Computational maturation of an antibody Fv against a PrcB-like protein from Orenia

The target is the protease stability complex PrcB-like protein from Orenia, and the binder is an antibody Fv made of one heavy and one light variable domain. Every structure here was modelled, and the binding effects, reasonable as they may look, are computed predictions that no experiment has tested.

Target sequence: MKSKITLMLLLFLLLTGCNQNLLQEGELLYKNTEDLKGEWQESNYPEDSRFVLIDDKNLDQFQEELRGVKGLRLDDQLAIYITLGERPSGGYGIQIKQVRKKDNKLLVVVKAVGPEPTDVVTQIITYPYDIVKLPLEELGKIKKVIFISEKGNKLREKNL
Starting design, heavy chain then light chain: VH: EVQLLESGPGLVKPSQTLSLTCTVSGGSDEKNPYALSWIRQHPGKGLEWIGYIYYSGSTEYNPSLKSRVAMSVDTSKNQFSLTLSSVTAADTAVYYCARLDDDDDILDIWGQGTLVTVSS VL: DIQMTQSPSSLSASVGDRVTIACRASQSVFSDLNWYQQKPGKAPKLLIYAASNLQSGVPSRFSGSGSGTDFTLTISSVRPEDFATYFCQQSLLFPRTFGQGTKVDIK

Modelled complex:
Amino acid sequence: MKSKITLMLLLFLLLTGCNQNLLQEGELLYKNTEDLKGEWQESNYPEDSRFVLIDDKNLDQFQEELRGVKGLRLDDQLAIYITLGERPSGGYGIQIKQVRKKDNKLLVVVKAVGPEPTDVVTQIITYPYDIVKLPLEELGKIKKVIFISEKGNKLREKNL
Amino acid sequence: EVQLLESGPGLVKPSQTLSLTCTVSGGSDEKNPYALSWIRQHPGKGLEWIGYIYYSGSTEYNPSLKSRVAMSVDTSKNQFSLTLSSVTAADTAVYYCARLDDDDDILDIWGQGTLVTVSS
Amino acid sequence: DIQMTQSPSSLSASVGDRVTIACRASQSVFSDLNWYQQKPGKAPKLLIYAASNLQSGVPSRFSGSGSGTDFTLTISSVRPEDFATYFCQQSLLFPRTFGQGTKVDIK
Repeated sequence: MKSKITLMLLLFLLLTGCNQNLLQEGELLYKNTEDLKGEWQESNYPEDSRFVLIDDKNLDQFQEELRGVKGLRLDDQLAIYITLGERPSGGYGIQIKQVRKKDNKLLVVVKAVGPEPTDVVTQIITYPYDIVKLPLEELGKIKKVIFISEKGNKLREKNL
Repeated sequence: EVQLLESGPGLVKPSQTLSLTCTVSGGSDEKNPYALSWIRQHPGKGLEWIGYIYYSGSTEYNPSLKSRVAMSVDTSKNQFSLTLSSVTAADTAVYYCARLDDDDDILDIWGQGTLVTVSS
Repeated sequence: DIQMTQSPSSLSASVGDRVTIACRASQSVFSDLNWYQQKPGKAPKLLIYAASNLQSGVPSRFSGSGSGTDFTLTISSVRPEDFATYFCQQSLLFPRTFGQGTKVDIK
């Protein structure tokens, strides 16, 4: 009885949610307390979307782009910056949901949303983004950062 | 060109410690950003990762062997060592050392392998 | 631990045949999957890395595909020197784990 039920549950997980274990693995370093509402309506992120790691060595390259972010200063931190780029209307958003450390990897869960067909949205150009800073001391021997959707799909990876 | 050669005793008695050395030759003037991996292959079976060791001395071990395994490096001799304590017949295998290209996370150069038999 | 399961365990092929070998991971490894070839009495040799990248010096008849949990190694036209055992290996998480191997016999 127990072994048959366990096998059925494992098969179900393999068929419907193949990457759910990875979303729960590792030491939690950051979790967003705000829930971004909605779903991403397209199969792919926009071509001008960006997933970027900012440290002391490349910070100057991003000063103009991040002008509105309180004079970004790292103080021995790594900044994770994500953006959907320019969007034609309101109703778009992107958010870092959580960051976990596992082995030599940093696992960053990302959520993006776009307007549903029935939404009433503003007709202005927007630039949805999010940024999270983590102390370098907490990162340890991280070799790679993997950006993962809430469904467990890999979106991007970056070497450190 | 880089070459790896495993050396050590081919026969070890149960409960003793298995010791192997991997000697790296050629290409040694390059900066050493790479690591070395130990892998073993049981007779007629698949491959088992034992661990990584970096030139810094940092290690990552297979949790299944972590309590019995130790690795070290002598950078002056370009030699890497593996010890496995309290061996049993289950530790009989061909033992390989392989260069880890850490950038691509691949084992790109392998030694020829050395058979270690654990038998009374 | 991420378990890697290969199928078939063995196969026979004639020179010129197209051969496919499957590898399934117990959870997604994205594209962090390597393929190795091992000839009798020899050490493994890297063929494919990151699921689909051909290692330098490997003949173009070898190719890899897949992502997530399901991966395939393909030999487009088997040659006598391809008689070997093939292993997949995931490089996403520790411990690094290998598939059990697929032995290819040439008729």

Residues are numbered sequentially along each chain. The starting design sat on a lysine-rich face of the target that also holds a greasy patch of Leu22, Ile146 and Ile148. From CDR-H3, heavy-chain Asp102 and Asp105 formed salt bridges with the target's Lys143, and Asp102 added a backbone hydrogen bond to it. In CDR-L1, light-chain Phe30 covered the greasy patch and Lys154, Ser28 hydrogen-bonded to Asn19, and Asp32 lay near the like-charged Glu157. In CDR-L3, light-chain Leu92 and Phe94 made backbone hydrogen bonds to Lys105 and Asp103. Leu92 also packed on Leu22, and Phe94 on Asp103 and Asn104, while Arg96 lay near the like-charged Lys105. Each mutant below was built on the current lead, which changed only when a mutant was predicted to bind better.

1. The first mutant carried light-chain F30H, in CDR-L1. The original Phe30 packed against the target's Leu22, Ile146, Ile148 and Lys154. The mutant was a far poorer predicted binder, and the starting design remained the current lead. The model gave no reliable placement, so His30's contacts could not be read. Histidine is smaller and more polar than phenylalanine, which probably suits a greasy patch less well.

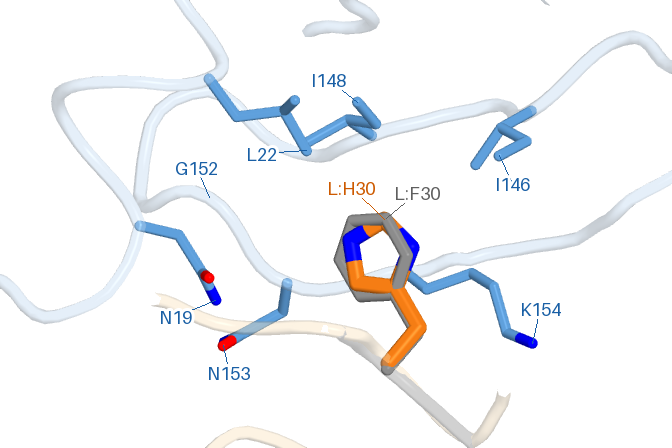
Light-chain F30H laid onto the earlier design's pose, with the old side chain gray, the new one orange and target residues, including Leu22, Ile146, Ile148 and Lys154, blue. The close-ups each come from a single predicted structure, whose polar contacts are dashed; only those that persist from model to model count as bonds in the text.

2. The next replacement was light-chain S91W, in CDR-L3. Ser91 was a small residue that only grazed the target's Lys105. The mutant was predicted to bind far worse, and the current lead stood. Again the predicted complex was too uncertain to show what Trp91 touched. A likely reason is size: tryptophan is much bulkier than serine, and this position may lack room for it.

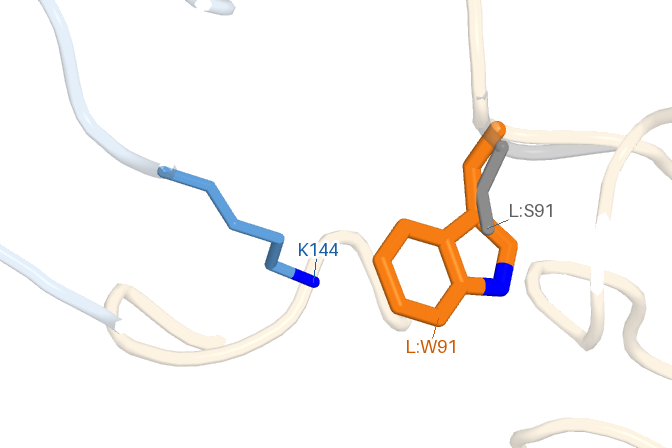
Light-chain S91W laid onto the earlier design's pose, near the target's Lys144.

3. This mutant combined four replacements: heavy-chain S56D in CDR-H2, and light-chain F30L in CDR-L1 with F94G and R96S in CDR-L3. Ser56 had no steady contact with the target. Phe30 covered the greasy patch and Lys154, Phe94 packed on Asp103 and Asn104 besides its backbone hydrogen bond to Asp103, and Arg96 sat near the like-charged Lys105. Together the changes were expected to reduce affinity greatly, so the lead was kept. No trustworthy pose emerged. The loss of two aromatic rings may have contributed, but the trial cannot separate the four changes.

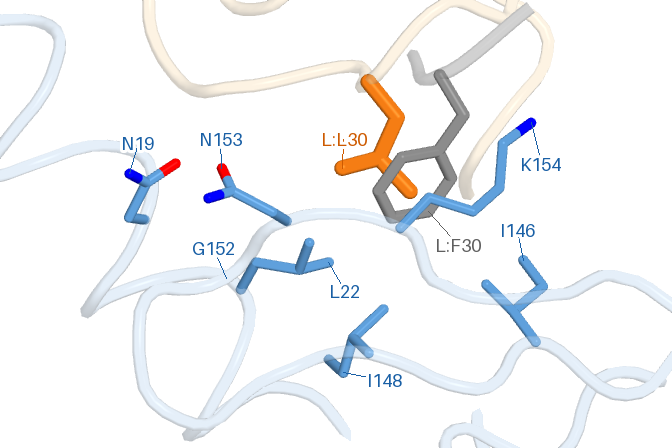
Light-chain F30L, with the target's Leu22, Ile146, Ile148 and Lys154 among the residues drawn.

4. Here the single replacement was heavy-chain S58Q, in CDR-H2, where Ser58 lightly brushed the target's Lys141. The mutant was a far poorer predicted binder and was not carried forward. With no dependable pose, the contacts do not explain the size of the drop. One possibility is that glutamine adds bulk beside the lysine without a negative charge to pair with it.

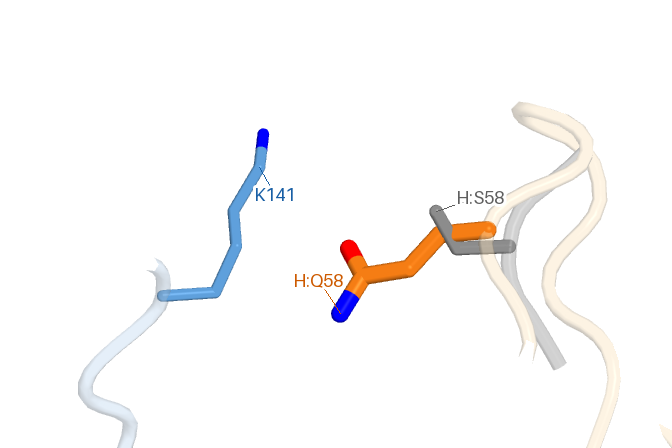
Heavy-chain S58Q beside the target's Lys141.

5. The replacement was light-chain L93F, in CDR-L3. Leu93 made only slight contact with the target's Leu22, Glu25, Lys102 and Asp103. The mutant was a far better predicted binder and became the current lead. Phe93 packed on Leu22, Lys102, Asp103, Lys105 and Leu107, although the light-chain Ser28 hydrogen bond to Asn19 disappeared. The larger aromatic side chain probably helped by covering more of the target's surface.

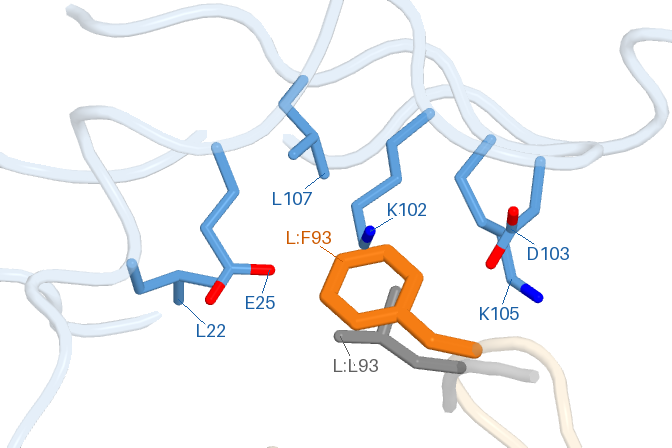
Light-chain L93F, with the target's Leu22, Glu25, Lys102, Asp103, Lys105 and Leu107.

6. Four replacements were made in the new lead: heavy-chain K31S in CDR-H1, and light-chain F30L in CDR-L1 with F93L and F94S in CDR-L3. Lys31 had no steady contact. Phe30 covered the greasy patch and Lys154, Phe93 made the broad contacts just described, and Phe94 packed on Asp103 and hydrogen-bonded to it through its backbone. This mutant was predicted to bind far worse, and the lead from trial 5 was retained. Its pose was unreliable. Removing three aromatic side chains at once probably cost packing, though no single change can be blamed.

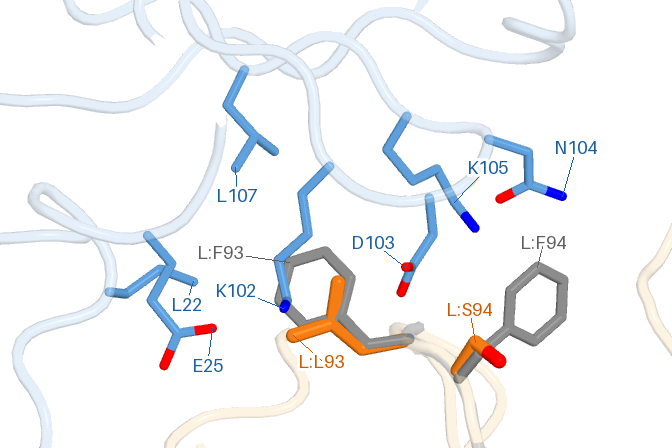
Light-chain F93L and F94S laid onto the earlier design's pose, with target residues including Leu22, Lys102, Asp103 and Asn104.

7. Two neighbors in CDR-L1 were replaced together: light-chain F30L and S31D. Phe30 still packed on the target's Leu22, Ile146, Ile148 and Lys154, while Ser31 had no steady contact. The pair was expected to enhance affinity, and the mutant became the current lead. Leu30 kept its packing on Leu22 and Ile146, and Asp31 packed on Lys154 and formed a salt bridge with it, despite lying near the like-charged Glu157. Elsewhere, heavy-chain Asp105 exchanged its salt bridge with Lys143 for one with Lys105, the Asp102 backbone hydrogen bond to Lys143 was lost, and light-chain Ser91 gained one to Lys105. The new charge pairing is a plausible cause, but the two replacements were not tested apart.

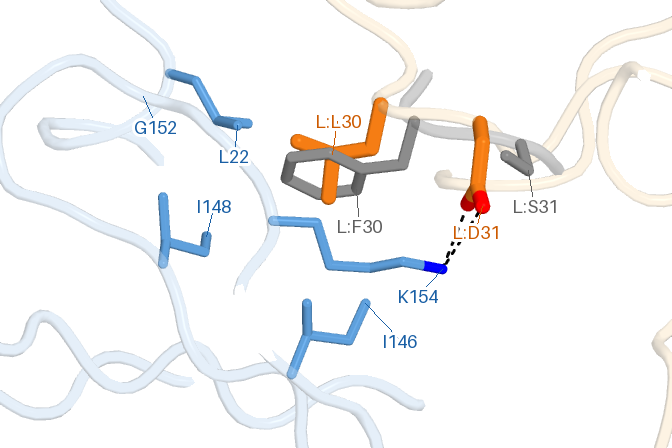
Light-chain F30L and S31D, with the target's Leu22, Ile146, Ile148 and Lys154 among the residues drawn.

8. This mutant combined heavy-chain Y54E and S58D in CDR-H2, heavy-chain I106K in CDR-H3, and light-chain F93W in CDR-L3. Tyr54 packed on the target's Lys143, Ser58 brushed Lys141, Ile106 had no steady contact, and Phe93 packed on Leu22, Glu25, Lys102, Asp103 and Leu107. The mutant was a better predicted binder and became the current lead. Glu54 formed a salt bridge with Lys143, and Asp58 formed one with Lys141. Trp93 gave up Leu22 but packed on Lys105, and Lys106 still had no steady contact. Heavy-chain Asp105 also gained a salt bridge with Lys144. Acidic side chains facing lysines probably helped, though the share of each replacement is unknown.

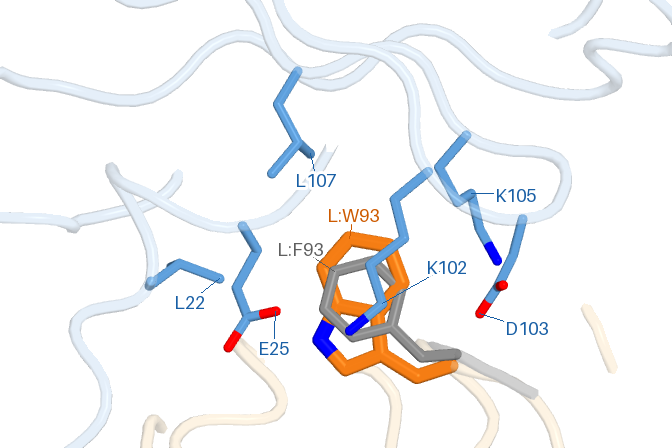
Light-chain F93W, with the target's Glu25, Lys102, Asp103, Lys105 and Leu107 among the residues drawn.

9. Two heavy-chain replacements followed: Y52L in CDR-H2 and D103E in CDR-H3. Tyr52 only touched the edge of the target's Asn104, while Asp103 packed on Asn159 and made a backbone hydrogen bond to Lys144. The mutant was predicted to bind about equally well, so the current lead was kept. Leu52 had no steady contact, and Glu103 lost the packing on Asn159 but kept the backbone hydrogen bond. That bond does not use the side chain, which may be why the exchange was tolerated.

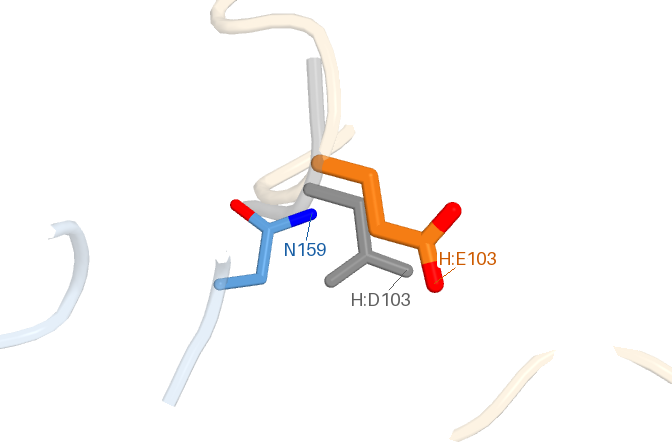
Heavy-chain D103E near the target's Asn159.

10. The replacement was light-chain F94M, in CDR-L3. Phe94 packed on the target's Asp103 and Asn104 and made a backbone hydrogen bond to Asp103. The mutant was a poorer predicted binder, and the lead did not change. Met94 kept the backbone bond but not the packing, and light-chain Leu92 lost its packing on Lys105. New polar contacts from heavy-chain Tyr52, Glu54 and Glu60 did not offset this. The likely reason is the loss of the flat aromatic ring.

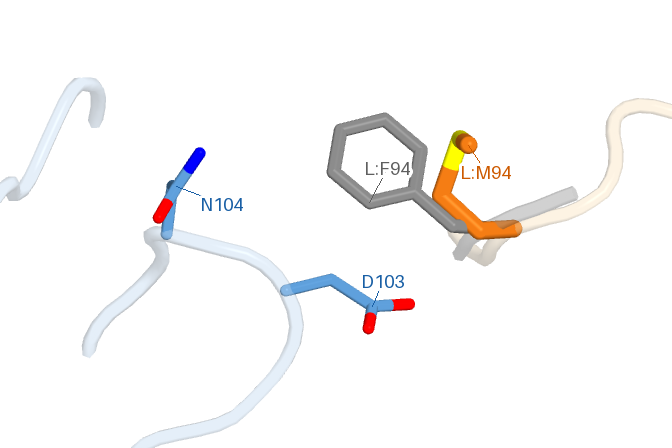
Light-chain F94M beside the target's Asp103 and Asn104.

11. Next came heavy-chain D102N, in CDR-H3, where Asp102 formed a salt bridge with the target's Lys143. The replacement had almost no predicted effect on affinity, and the current lead stayed. Asn102, which is uncharged, only skimmed Asn104, Lys143 and Lys144. Heavy-chain Glu54 also pairs with Lys143 in the lead, which may explain why losing this one charge mattered little.

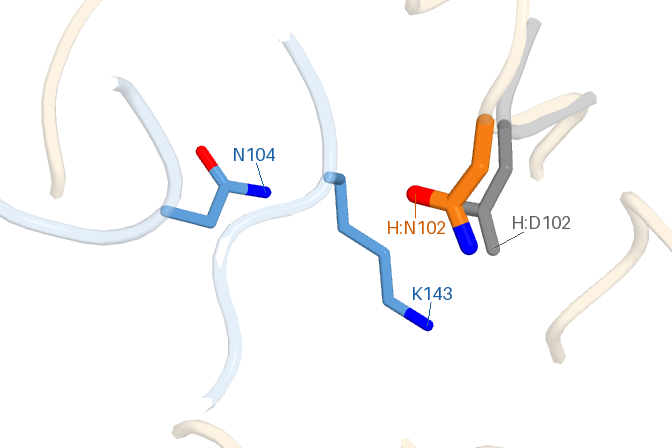
Heavy-chain D102N, with the target's Asn104 and Lys143.

12. The replacement was heavy-chain D105P, also in CDR-H3. Asp105 formed salt bridges with the target's Lys105 and Lys144. The mutant was expected to reduce affinity, and it was set aside. Pro105 made only glancing contact with Lys144, and light-chain Ser91 lost its backbone hydrogen bond to Lys105. Proline has no charge to offer two lysines, which probably accounts for much of the loss.

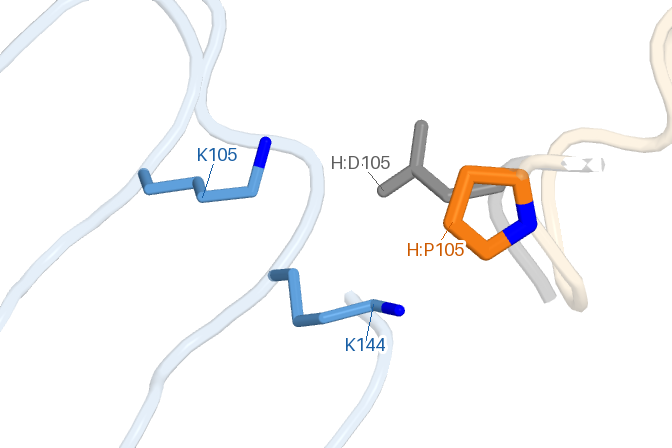
Heavy-chain D105P between the target's Lys105 and Lys144.

13. This mutant paired heavy-chain D102S in CDR-H3 with light-chain S28D in CDR-L1. Asp102 formed its salt bridge with the target's Lys143, and Ser28 lightly touched Leu22. Together they made a far poorer predicted binder, and the lead was unchanged. The pose was too uncertain to read. Since D102N had been tolerated, a missing charge at 102 does not readily explain the drop; a charged Asp28 beside greasy Leu22 might, but the pair was not separated.

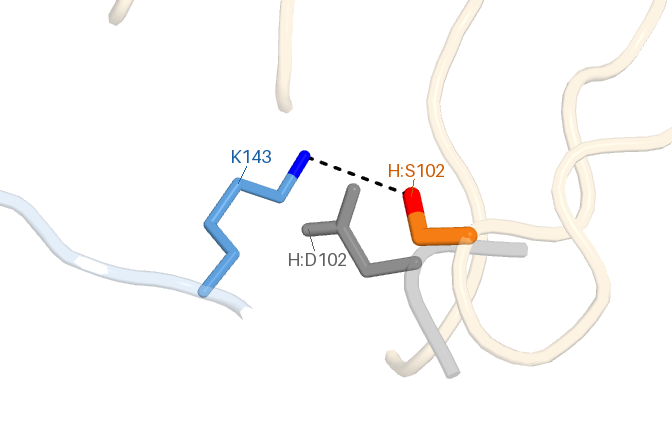
Heavy-chain D102S near the target's Lys143.

14. Two light-chain replacements came together: D31R in CDR-L1 and F94Y in CDR-L3. Asp31 packed on the target's Lys154 and formed a salt bridge with it, and Phe94 packed on Asp103 and Asn104 above its backbone hydrogen bond to Asp103. The mutant was predicted to bind worse, and the lead was kept. Arg31 had no steady contact. Tyr94 kept the backbone bond and the packing on Asp103, and hydrogen-bonded to Asn104. The salt bridge between heavy-chain Asp105 and Lys144 was also lost. Putting a positive charge near Lys154 is the likelier culprit, though the pair leaves this open.

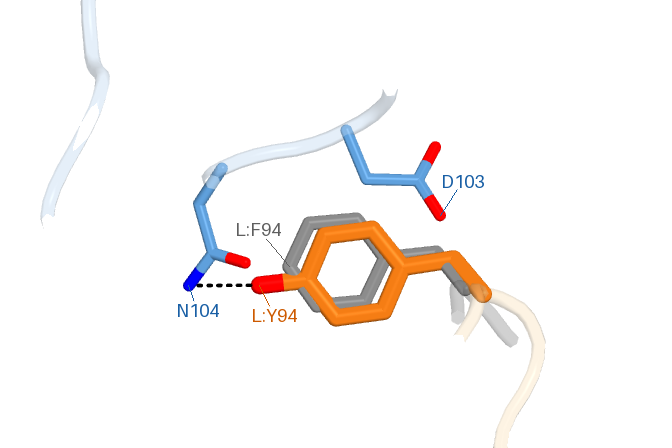
Light-chain F94Y beside the target's Asp103 and Asn104.

15. The replacement was heavy-chain E54D, in CDR-H2, where Glu54 formed a salt bridge with the target's Lys143. The mutant was predicted to bind just about as well, so the current lead remained. Asp54 kept the salt bridge, while light-chain Leu92 lost its packing on Lys105. Both side chains carry the same negative charge, which probably explains the small effect.

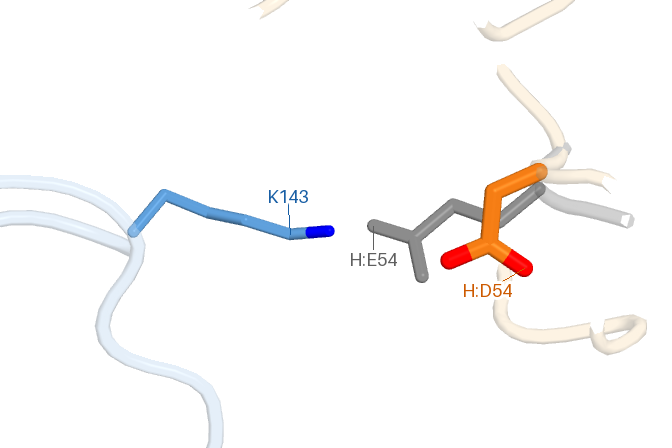
Heavy-chain E54D facing the target's Lys143.

The overall best was therefore the mutant from trial 8, a far better predicted binder than the starting design. It differs by heavy-chain Y54E, S58D and I106K, and light-chain F30L, S31D and L93W.

Final design, heavy chain then light chain: VH: EVQLLESGPGLVKPSQTLSLTCTVSGGSDEKNPYALSWIRQHPGKGLEWIGYIEYSGDTEYNPSLKSRVAMSVDTSKNQFSLTLSSVTAADTAVYYCARLDDDDDKLDIWGQGTLVTVSS VL: DIQMTQSPSSLSASVGDRVTIACRASQSVLDDLNWYQQKPGKAPKLLIYAASNLQSGVPSRFSGSGSGTDFTLTISSVRPEDFATYFCQQSLWFPRTFGQGTKVDIK

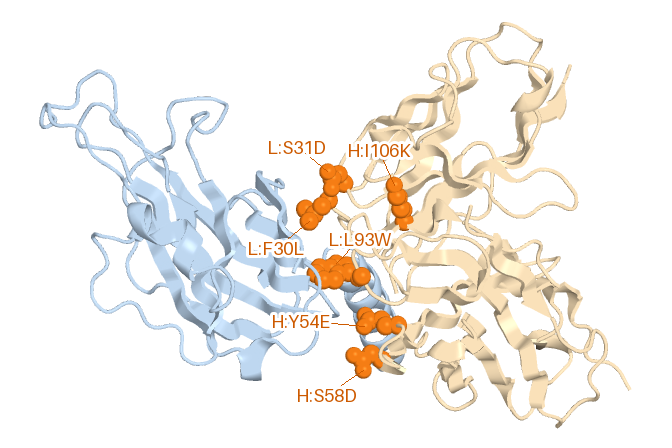
The whole final complex, with the target pale blue, the binder pale orange and the side chains that differ from the start shown as orange spheres.

What this target wants from a binder, as far as the predictions show, is negative charge for its lysines and broad side chains for the surface between them. In the heavy chain, the predictions favor an acid at 105, where proline did worse. At 54 either acid served equally well. Aspartate at 58 arrived in a favorable group, whereas glutamine there was strongly disfavored. Position 102 tolerated asparagine, so its charge seems dispensable.

In the light chain, a large aromatic at 93 is the clearest preference: phenylalanine far surpassed leucine on its own, and tryptophan came with a further gain in a group. Phenylalanine is favored at 94, since methionine alone did worse; glycine, serine and tyrosine appeared only in poorer combinations. Position 30 faces the greasy patch and calls for a hydrophobic side chain. Histidine failed there, while leucine succeeded beside Asp31 but also appeared in two failed groups. Aspartate at 31 suits Lys154, and arginine there is best avoided, though neither was tested alone. Position 91 should stay small, as tryptophan was strongly disfavored.